Designing an antibody against an archaeal dihydroneopterin aldolase

A surface crowded with charged side chains is hard to bind, because each group that gives up water needs a suitable partner in return. This site on an archaeal dihydroneopterin aldolase posed that problem, with acids and bases mingled across its helices and strands. The binder was an antibody Fv, numbered here sequentially along each chain. All structures and effects described were computed by structure prediction, and none was measured.

Target: MEFSKGELNNREKVAFELGIKLGAIFHQFIGTPVSEKTKDSLENSIEESIKNQPYVEDVEIKIDLEEEEEYTSLSPQEIDSRVIIEVEDKRGIGRLKYTDNYPLMWIDRIKEKNNS

Starting design: VH: EVQLQESGPSLVKPSQTLSLTCSVTGDDINEGSWSWIRKFPGNKLEYMGYIGELKGAKYHPSLKSRISITRDTSKNQHYLQLSSVTTEDTATYYCANGSLDYWGEGTLVTVSA VL: DIVLTQSPATLSVTPGDSVSLSCRASQSVYYRLHWYQQKSHESPRLLIKYVKEIESGIPSRFSGSGSGTDFTLSINSVETEDFGMYFCQQNKSQPYTFGGGTKLEIK

The two are predicted to dock like this:
């Protein structure tokens, strides 16, 4: 699916897609029921859900629950995410992580795909 | 250009641990994911697992009890250990990056008494 | 596990022929289906990523098509250097899997 009505370069497309995917992780999955016994399954489900979307090369989700063994709702403090987007010759890496009392989203870097 | 090279023994006895090293040049292994794949006699490929950036390794369920994938970022290397091997583990072993667009040359490992 | 079934197992052709190799998935892999070539004594080489995206340096005679569960690798006018094994691979769901391969050989 083409996602722009104007001309964007590939770096701009990567940045836009990173924002969308990081936002989707936060807004779709915070509040999801989870426990120590189910967290690995939830990590996999989030990863697969986001990987179904266009331009996603890879997703890593790490959940560290504050409460042991208890069923809880996934909170912003408990999720760490890394998303890799590729559009043609560009590759971008984005993060979602609770930092300084804020669920911070940022772009780590955008670079040439495959070092070529 | 990213390049990967496997090294380790070509012959391992049953019940021992197979240990392989993947040396990477042209990329920094502390970024991204790094994978191991094997090819059995008869051309069957099996994705064994990977080590990710945020999480530890993830493994093929059939190997989970006896596989370990680790890395040493100071040497720019990642490693495969497969314990309790049998003759059914005889295969060519490849390392690759996470997207599988760069592969090592492969190393044949034979498990034989 | 998502099973990828490739057919035919062997395809014998004369250089200049055009061919199609099939890969069928046991459940939808969306567009996360990739094609690899492996020649004798070489490692696998990525040809096509995401069904139809031809990798840099790959001849334009290679193309991919399909969606969901049914995928095709096409080679228009086979060259002598194209003989070897072809594998499809999915990375939609873990464990990631490969097809059983199609051997392209000279007739």
């Amino acid at each position: 699916m083409e996602f722009s009505k104007g001309e964007l370069n590939n770096r701009e497309k990567v940045a836009f897609e990173l924002g969308i995917k990081l936002g989707a992780i936060f807004h779709q999955f915070i509040g999801t029921p989870v426990s120590e016994k189910t967290k690995d399954s939830l990590e996999n489900s989030i990863e697969e859900s986001i990987k179904n979307q266009p331009y996603v090369e890879d997703v890593e989700i790490k959940i560290d629950l504050e409460e042991e063994e208890e069923y809880t709702s996934l909170s912003p403090q408990e999720i760490d995410s890394r998303v890799i987007i590729e559009v043609e010759d560009k590759r971008g890496i984005g993060r979602l992580k609770y930092t300084d009392n804020y669920p911070l989203m940022w772009i780590d870097r955008i670079k040439e795909k495959n070092n070529s | 250009e990213v390049q990967l090279q496997e090294s380790g023994p070509s012959l391992v006895k049953p019940s021992q641990t197979l240990s392989l090293t993947c040396s990477v040049t042209g990329d920094d292994i502390n970024e991204g994911s790094w994978s191991w794949i094997r090819k059995f006699p008869g051309n069957k490929l099996e994705y064994m697992g990977y080590i990710g950036e945020l999480k530890g390794a993830k493994y093929h369920p059939s190997l989970k009890s006896r596989i370990s994938i680790t890395r040493d970022t100071s040497k720019n290397q990642h490693y495969l250990q497969l314990s309790s091997v049998t003759t059914e583990d005889t295969a060519t072993y490849y390392c690759a990056n996470g997207s599988l667009d760069y592969w090592g040359e492969g190393t044949l490992v034979t498990v034989s008494a | 596990d998502i099973v990828l079934t490739q057919s035919p197992a062997t395809l014998s052709v004369t250089p200049g022929d055009s061919v199609s190799l099939s890969c069928r998935a046991s459940q939808s892999v969306y567009y996360r289906l990739h094609w690899y070539q492996q020649k004798s004594h070489e490692s696998p080489r990525l040809l096509i990523k995401y069904v139809k995206e031809i990798e840099s340096g790959i001849p334009s005679r290679f193309s991919g098509s399909g969606s969901g569960t049914d995928f095709t690798l096409s080679i228009n006018s086979v060259e002598t250097e194209d003989f070897g094994m072809y594998f499809c691979q999915q990375n939609k769901s873990q464990p990631y899997t490969f097809g059983g391969g199609t051997k392209l050989e000279i007739k």

The first mutant combined heavy-chain S33→R with light-chain Y30→W and R32→E. S33 had grazed target D58 and E60, Y30 had rested on target N52, and R32 had hydrogen-bonded to the target backbone at K51, V56 and E57. The mutant ranked worse than the start. R33 formed salt bridges with target E47 and D58, but the pose shifted, and W30 and E32 only brushed N52. Glutamate cannot donate arginine's hydrogen bonds, a plausible cause, although no mutation was tested alone.

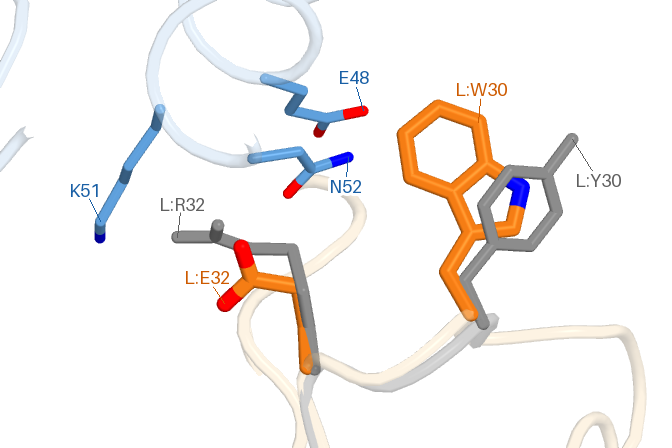
Light-chain R32→E and Y30→W, with old side chains in gray laid onto the new pose, new ones in orange, and target E48, K51 and N52 in blue. In every panel, a dashed line is a polar contact in that particular model; the discussion ignores those that don't recur across predictions.

Light-chain Y31→K replaced a tyrosine hydrogen-bonded to the backbone of target N52 and Q53. The modelled interaction stayed about the same. Lysine found no lasting partner, suggesting that those bonds were dispensable.

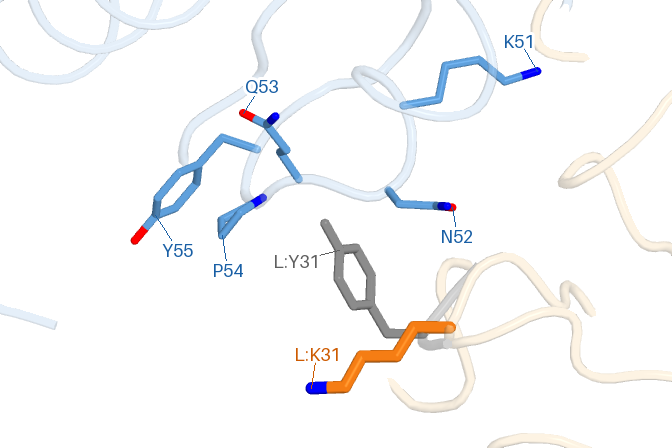
Light-chain Y31→K with target K51 through Y55.

Light-chain Y31→P replaced the same tyrosine, alongside heavy-chain G26→R at a position without steady target contact. The ranking hardly moved. Neither new residue engaged the target, and light-chain Y30 lost its packing against target N52, apparently at little cost.

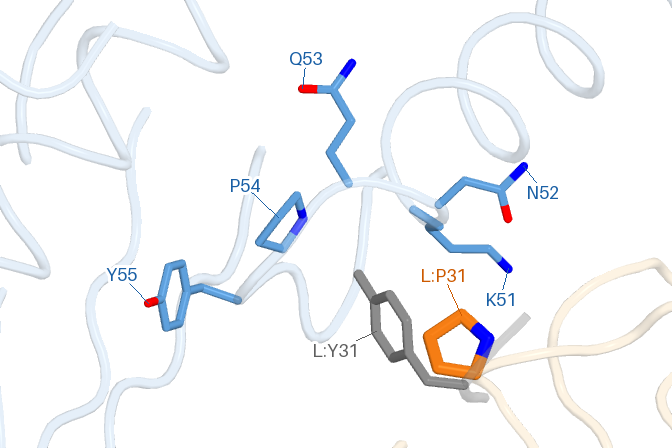
Light-chain Y31→P with target K51 through Y55.

Heavy-chain Y102→Q and light-chain Y30→V removed rings lying against target N114 and N52, respectively; Y102 had also bonded to the N114 backbone. This mutant ranked level with the start. Q102 hydrogen-bonded to target N115 and V30 skimmed N52, so neither ring seemed essential.

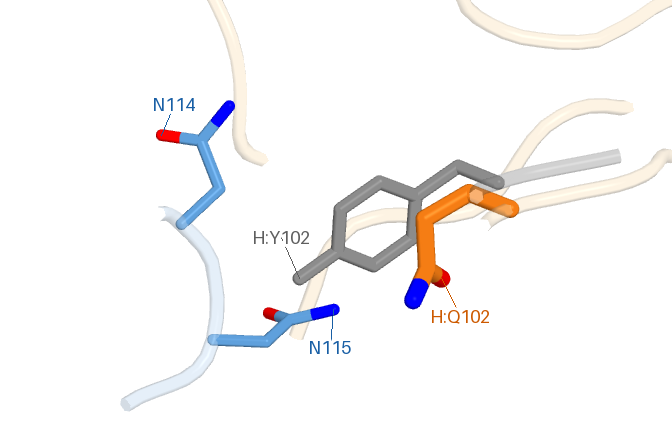
Heavy-chain Y102→Q with target N114 and N115.

Heavy-chain L54→E changed a leucine that nestled against target E60, D80, S81 and R82 and bonded to E60 through its backbone. The mutation was predicted to destabilize the complex severely. No reliable pose emerged, but a likely explanation was that a negative charge had replaced a nonpolar group beside two target acids.

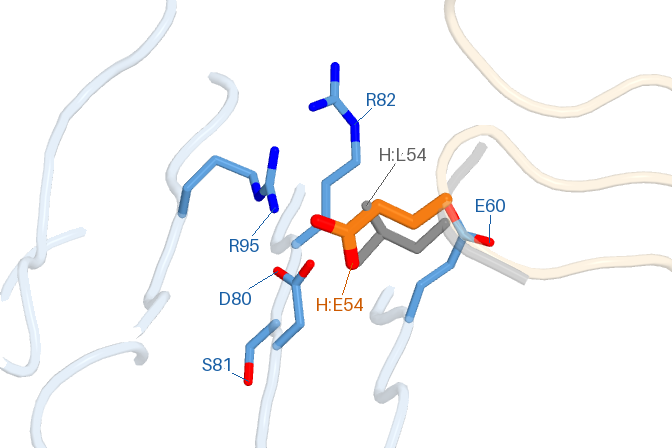
Heavy-chain L54→E laid onto the earlier pose, with target E60, D80, S81, R82 and R95.

Heavy-chain L54→Y altered that leucine again, together with light-chain Y30→F and R32→T, whose original residues had contacted target N52 and the nearby target backbone. The modelled interaction got weaker. Y54 kept the leucine's contacts and added a hydrogen bond to target R95, whereas F30 lost contact and T32 merely leaned on N52. Suspicion again fell on the loss of arginine's hydrogen bonds, though the other mutations may have contributed.

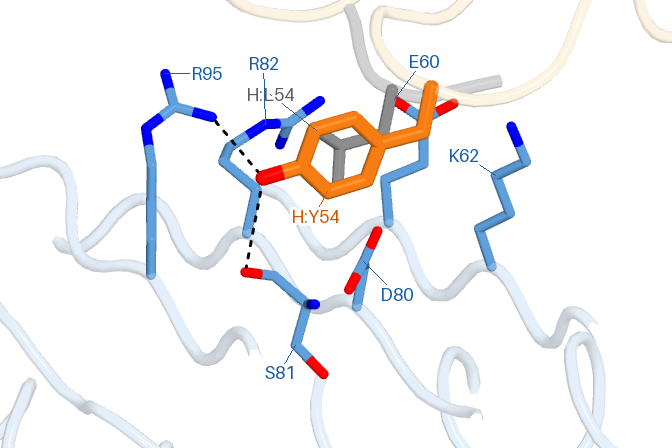
Heavy-chain L54→Y with target E60, K62, D80, S81, R82 and R95.

Heavy-chain G52→T enlarged a glycine that grazed target E60, while light-chain Y50→E replaced a hydrogen-bond partner of target E57. Predicted stability was essentially unchanged, leaving the start as the best design so far. T52 hydrogen-bonded to E60, but heavy-chain E53 and L54 lost their backbone bonds to it, and E50 sat near the like-charged E57. Gains and losses may have cancelled.

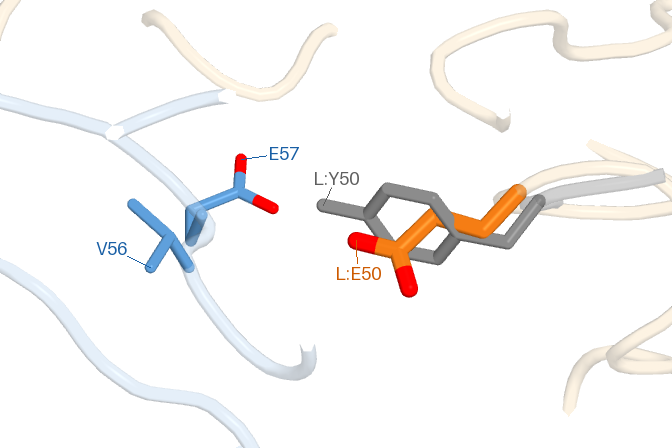
Light-chain Y50→E with target V56 and E57.

Heavy-chain E31→D and L54→V came with light-chain Q94→R. E31 had formed salt bridges with target R109 and K111, L54 had occupied the patch around target E60 and D80, and Q94 had brushed target E48. The mutant ranked better and became the best design so far. D31 kept the R109 bridge and bonded through its backbone to target R82, V54 preserved most of the packing, and R94 paired with target D58. The added charge pairing may have helped, but credit belonged to the three mutations together.

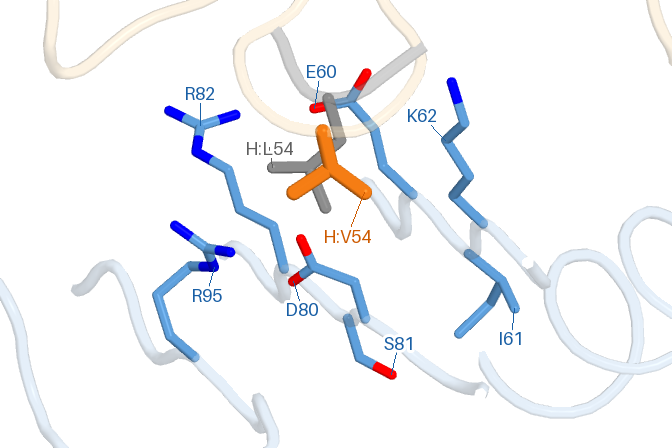
Heavy-chain L54→V with target E60 through K62, D80 through R82, and R95.

In this background, heavy-chain Y102→D removed a tyrosine now bonded to the backbone of target K113 and N115. The modelled interaction was about as strong as before. Aspartate made no steady contact, suggesting that this ring's hold on the target's tail mattered little.

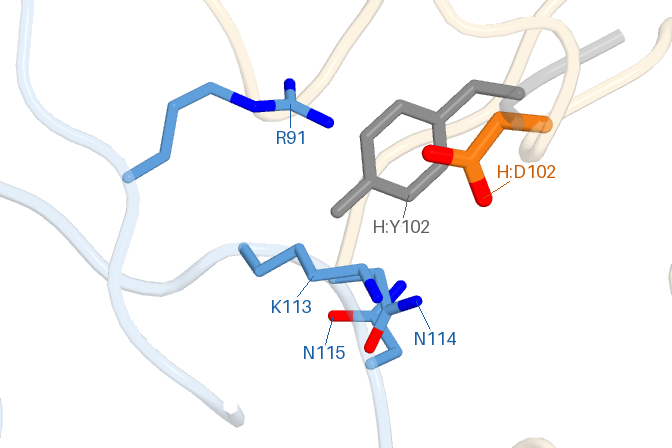
Heavy-chain Y102→D with target R91 and K113 through N115.

Light-chain Y50→F and S93→G removed hydroxyls, the first bonded to target V56 and E57, the second to target E48. The mutant ranked alongside the best design so far. Only glancing contacts remained at both positions, and light-chain R94 lost its bridge to target D58. Perhaps water served these polar groups nearly as well.

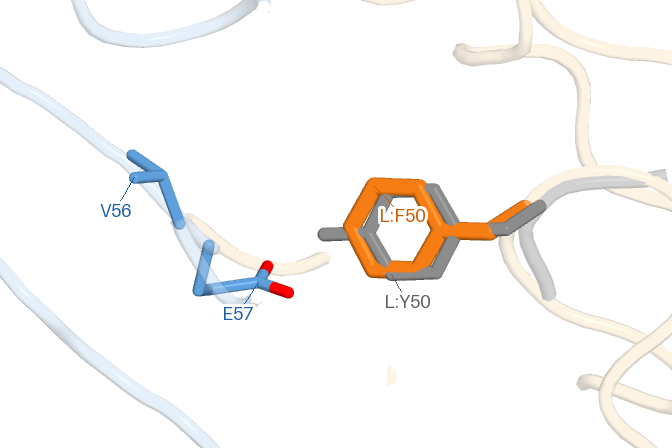
Light-chain Y50→F with target V56 and E57.

Heavy-chain N30→T changed a residue with no steady partner, and light-chain N91→D changed one whose backbone bonded to target K51. The pair was predicted to stabilize the complex and was carried forward. The T30 backbone bonded to target R82, while D91 kept the K51 bond, although light-chain K49 and Y50 lost bonds to target E57. Either the new bond or an acid near K51 could have accounted for the gain.

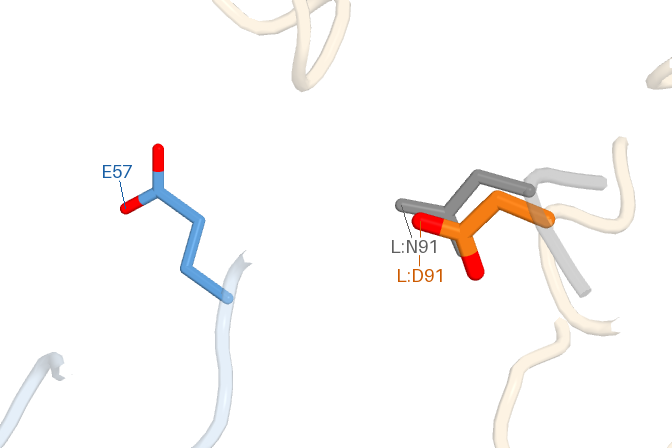
Light-chain N91→D with target E57.

Heavy-chain G32→D added a side chain where glycine had bonded to target R82 through its backbone. The modelled interaction got stronger, and this mutation was kept too. D32 retained that bond and formed a salt bridge with target R91, while heavy-chain V2, D27 and Y102 gained contacts with the target's tail. Here a single mutation earned the credit, probably by matching an acid to a basic patch.

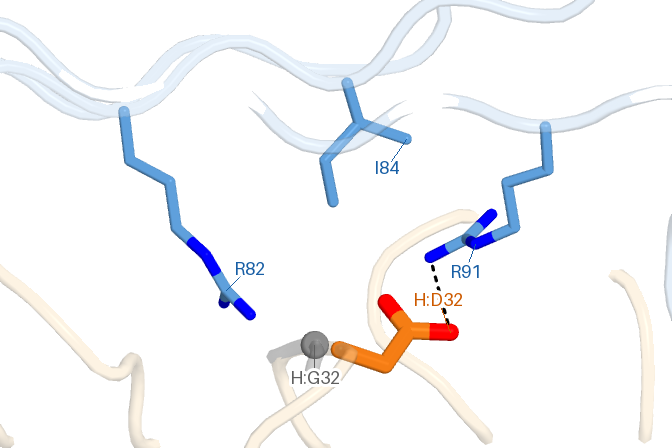
Heavy-chain G32→D with target R82, I84 and R91.

Heavy-chain K55→R exchanged a lysine that bridged to target E43 and E47 and bonded to the backbone of target I61. The ranking held steady, and lysine stayed. Arginine traded the I61 bond for one to target N44 but kept both salt bridges, so either positive side chain appeared adequate.

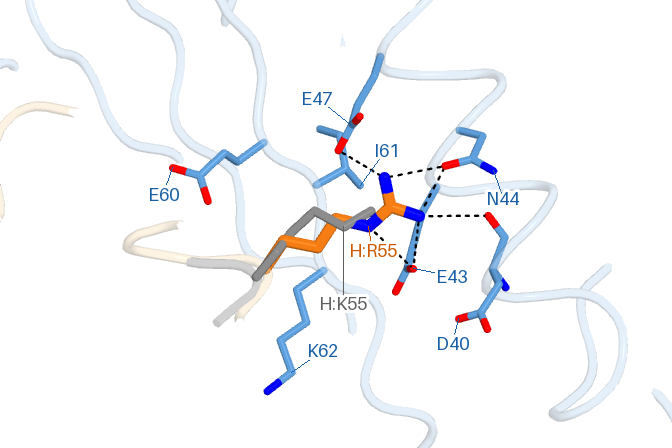
Heavy-chain K55→R with target residues including E43, N44, E47 and I61.

Heavy-chain Y102→L replaced a ring resting on target N114 and S116, and light-chain S93→H replaced the serine bonded to target E48. Predicted stability was much the same, and neither was kept. L102 still lay against N114, and H93 bonded to E48. Heavy-chain E1 and V2 lost contacts with the tail, perhaps offset by gains such as a bridge from light-chain K49 to target E86.

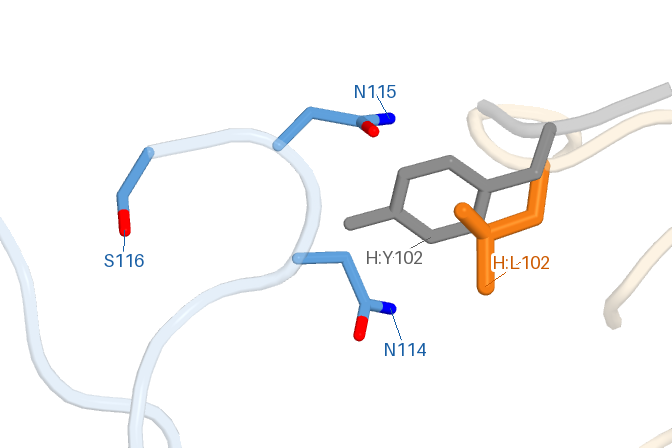
Heavy-chain Y102→L with target N114, N115 and S116.

Heavy-chain G52→N was combined with light-chain Y30→V and S93→G. The old residues had, respectively, grazed target E60, rested on target N52 and bonded to target E48. The mutant ranked worse. The new asparagine hydrogen-bonded to E60, but heavy-chain E53 lost its backbone bond there, heavy-chain E1 and V2 lost tail contacts, and V30 and G93 scarcely reached the target. Both light-chain mutations, and threonine at heavy-chain position 52, had been tolerated in other mutants, so the contacts singled out no cause; small losses may have accumulated.

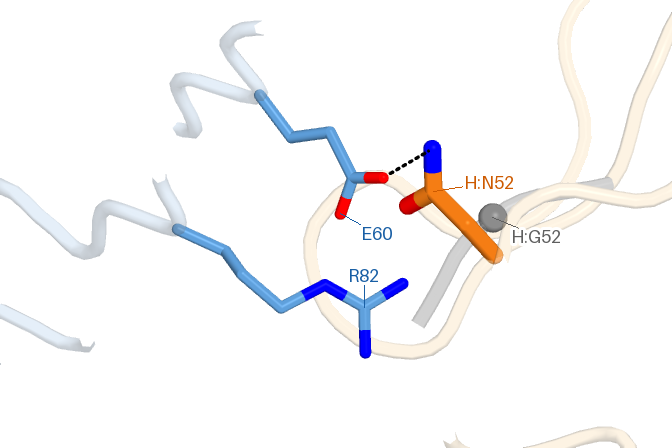
Heavy-chain G52→N with target E60 and R82.

The best design overall carried heavy-chain N30→T, E31→D, G32→D and L54→V with light-chain N91→D and Q94→R. It ranked far better than the start, and its interface was predicted with confidence.

Final design: VH: EVQLQESGPSLVKPSQTLSLTCSVTGDDITDDSWSWIRKFPGNKLEYMGYIGEVKGAKYHPSLKSRISITRDTSKNQHYLQLSSVTTEDTATYYCANGSLDYWGEGTLVTVSA VL: DIVLTQSPATLSVTPGDSVSLSCRASQSVYYRLHWYQQKSHESPRLLIKYVKEIESGIPSRFSGSGSGTDFTLSINSVETEDFGMYFCQQDKSRPYTFGGGTKLEIK

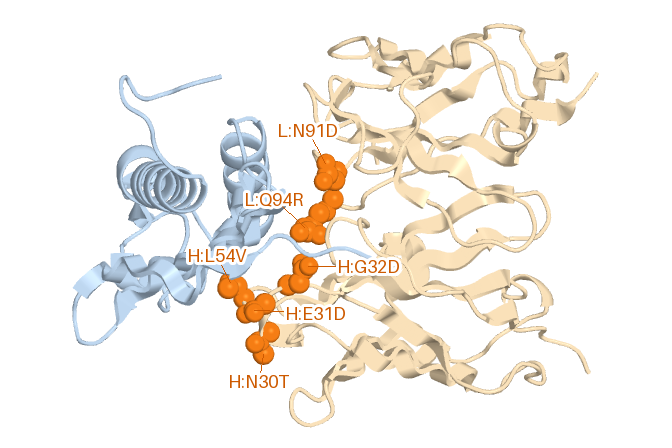
The final complex, with the target in pale blue, the binder in pale orange and the changed side chains as orange spheres.

The predictions favored matching charge patch by patch. Aspartates at heavy-chain positions 27, 31 and 32 faced target R91, R109 and K111, with the clearest evidence for D32, while the same loop's backbone bonded to target R82. Lysine or arginine at heavy-chain position 55 suited target E43 and E47, and light-chain R94 met target E47 and D58. Heavy-chain position 54 was well served by nonpolar valine or leucine, and light-chain position 32 by an arginine donating hydrogen bonds to the target backbone. Heavy-chain position 102 and light-chain position 31 tolerated varied side chains. The predictions argued most strongly against glutamate at heavy-chain position 54 and, less certainly, against replacing light-chain R32 or enlarging heavy-chain G52 while also trimming light-chain contacts.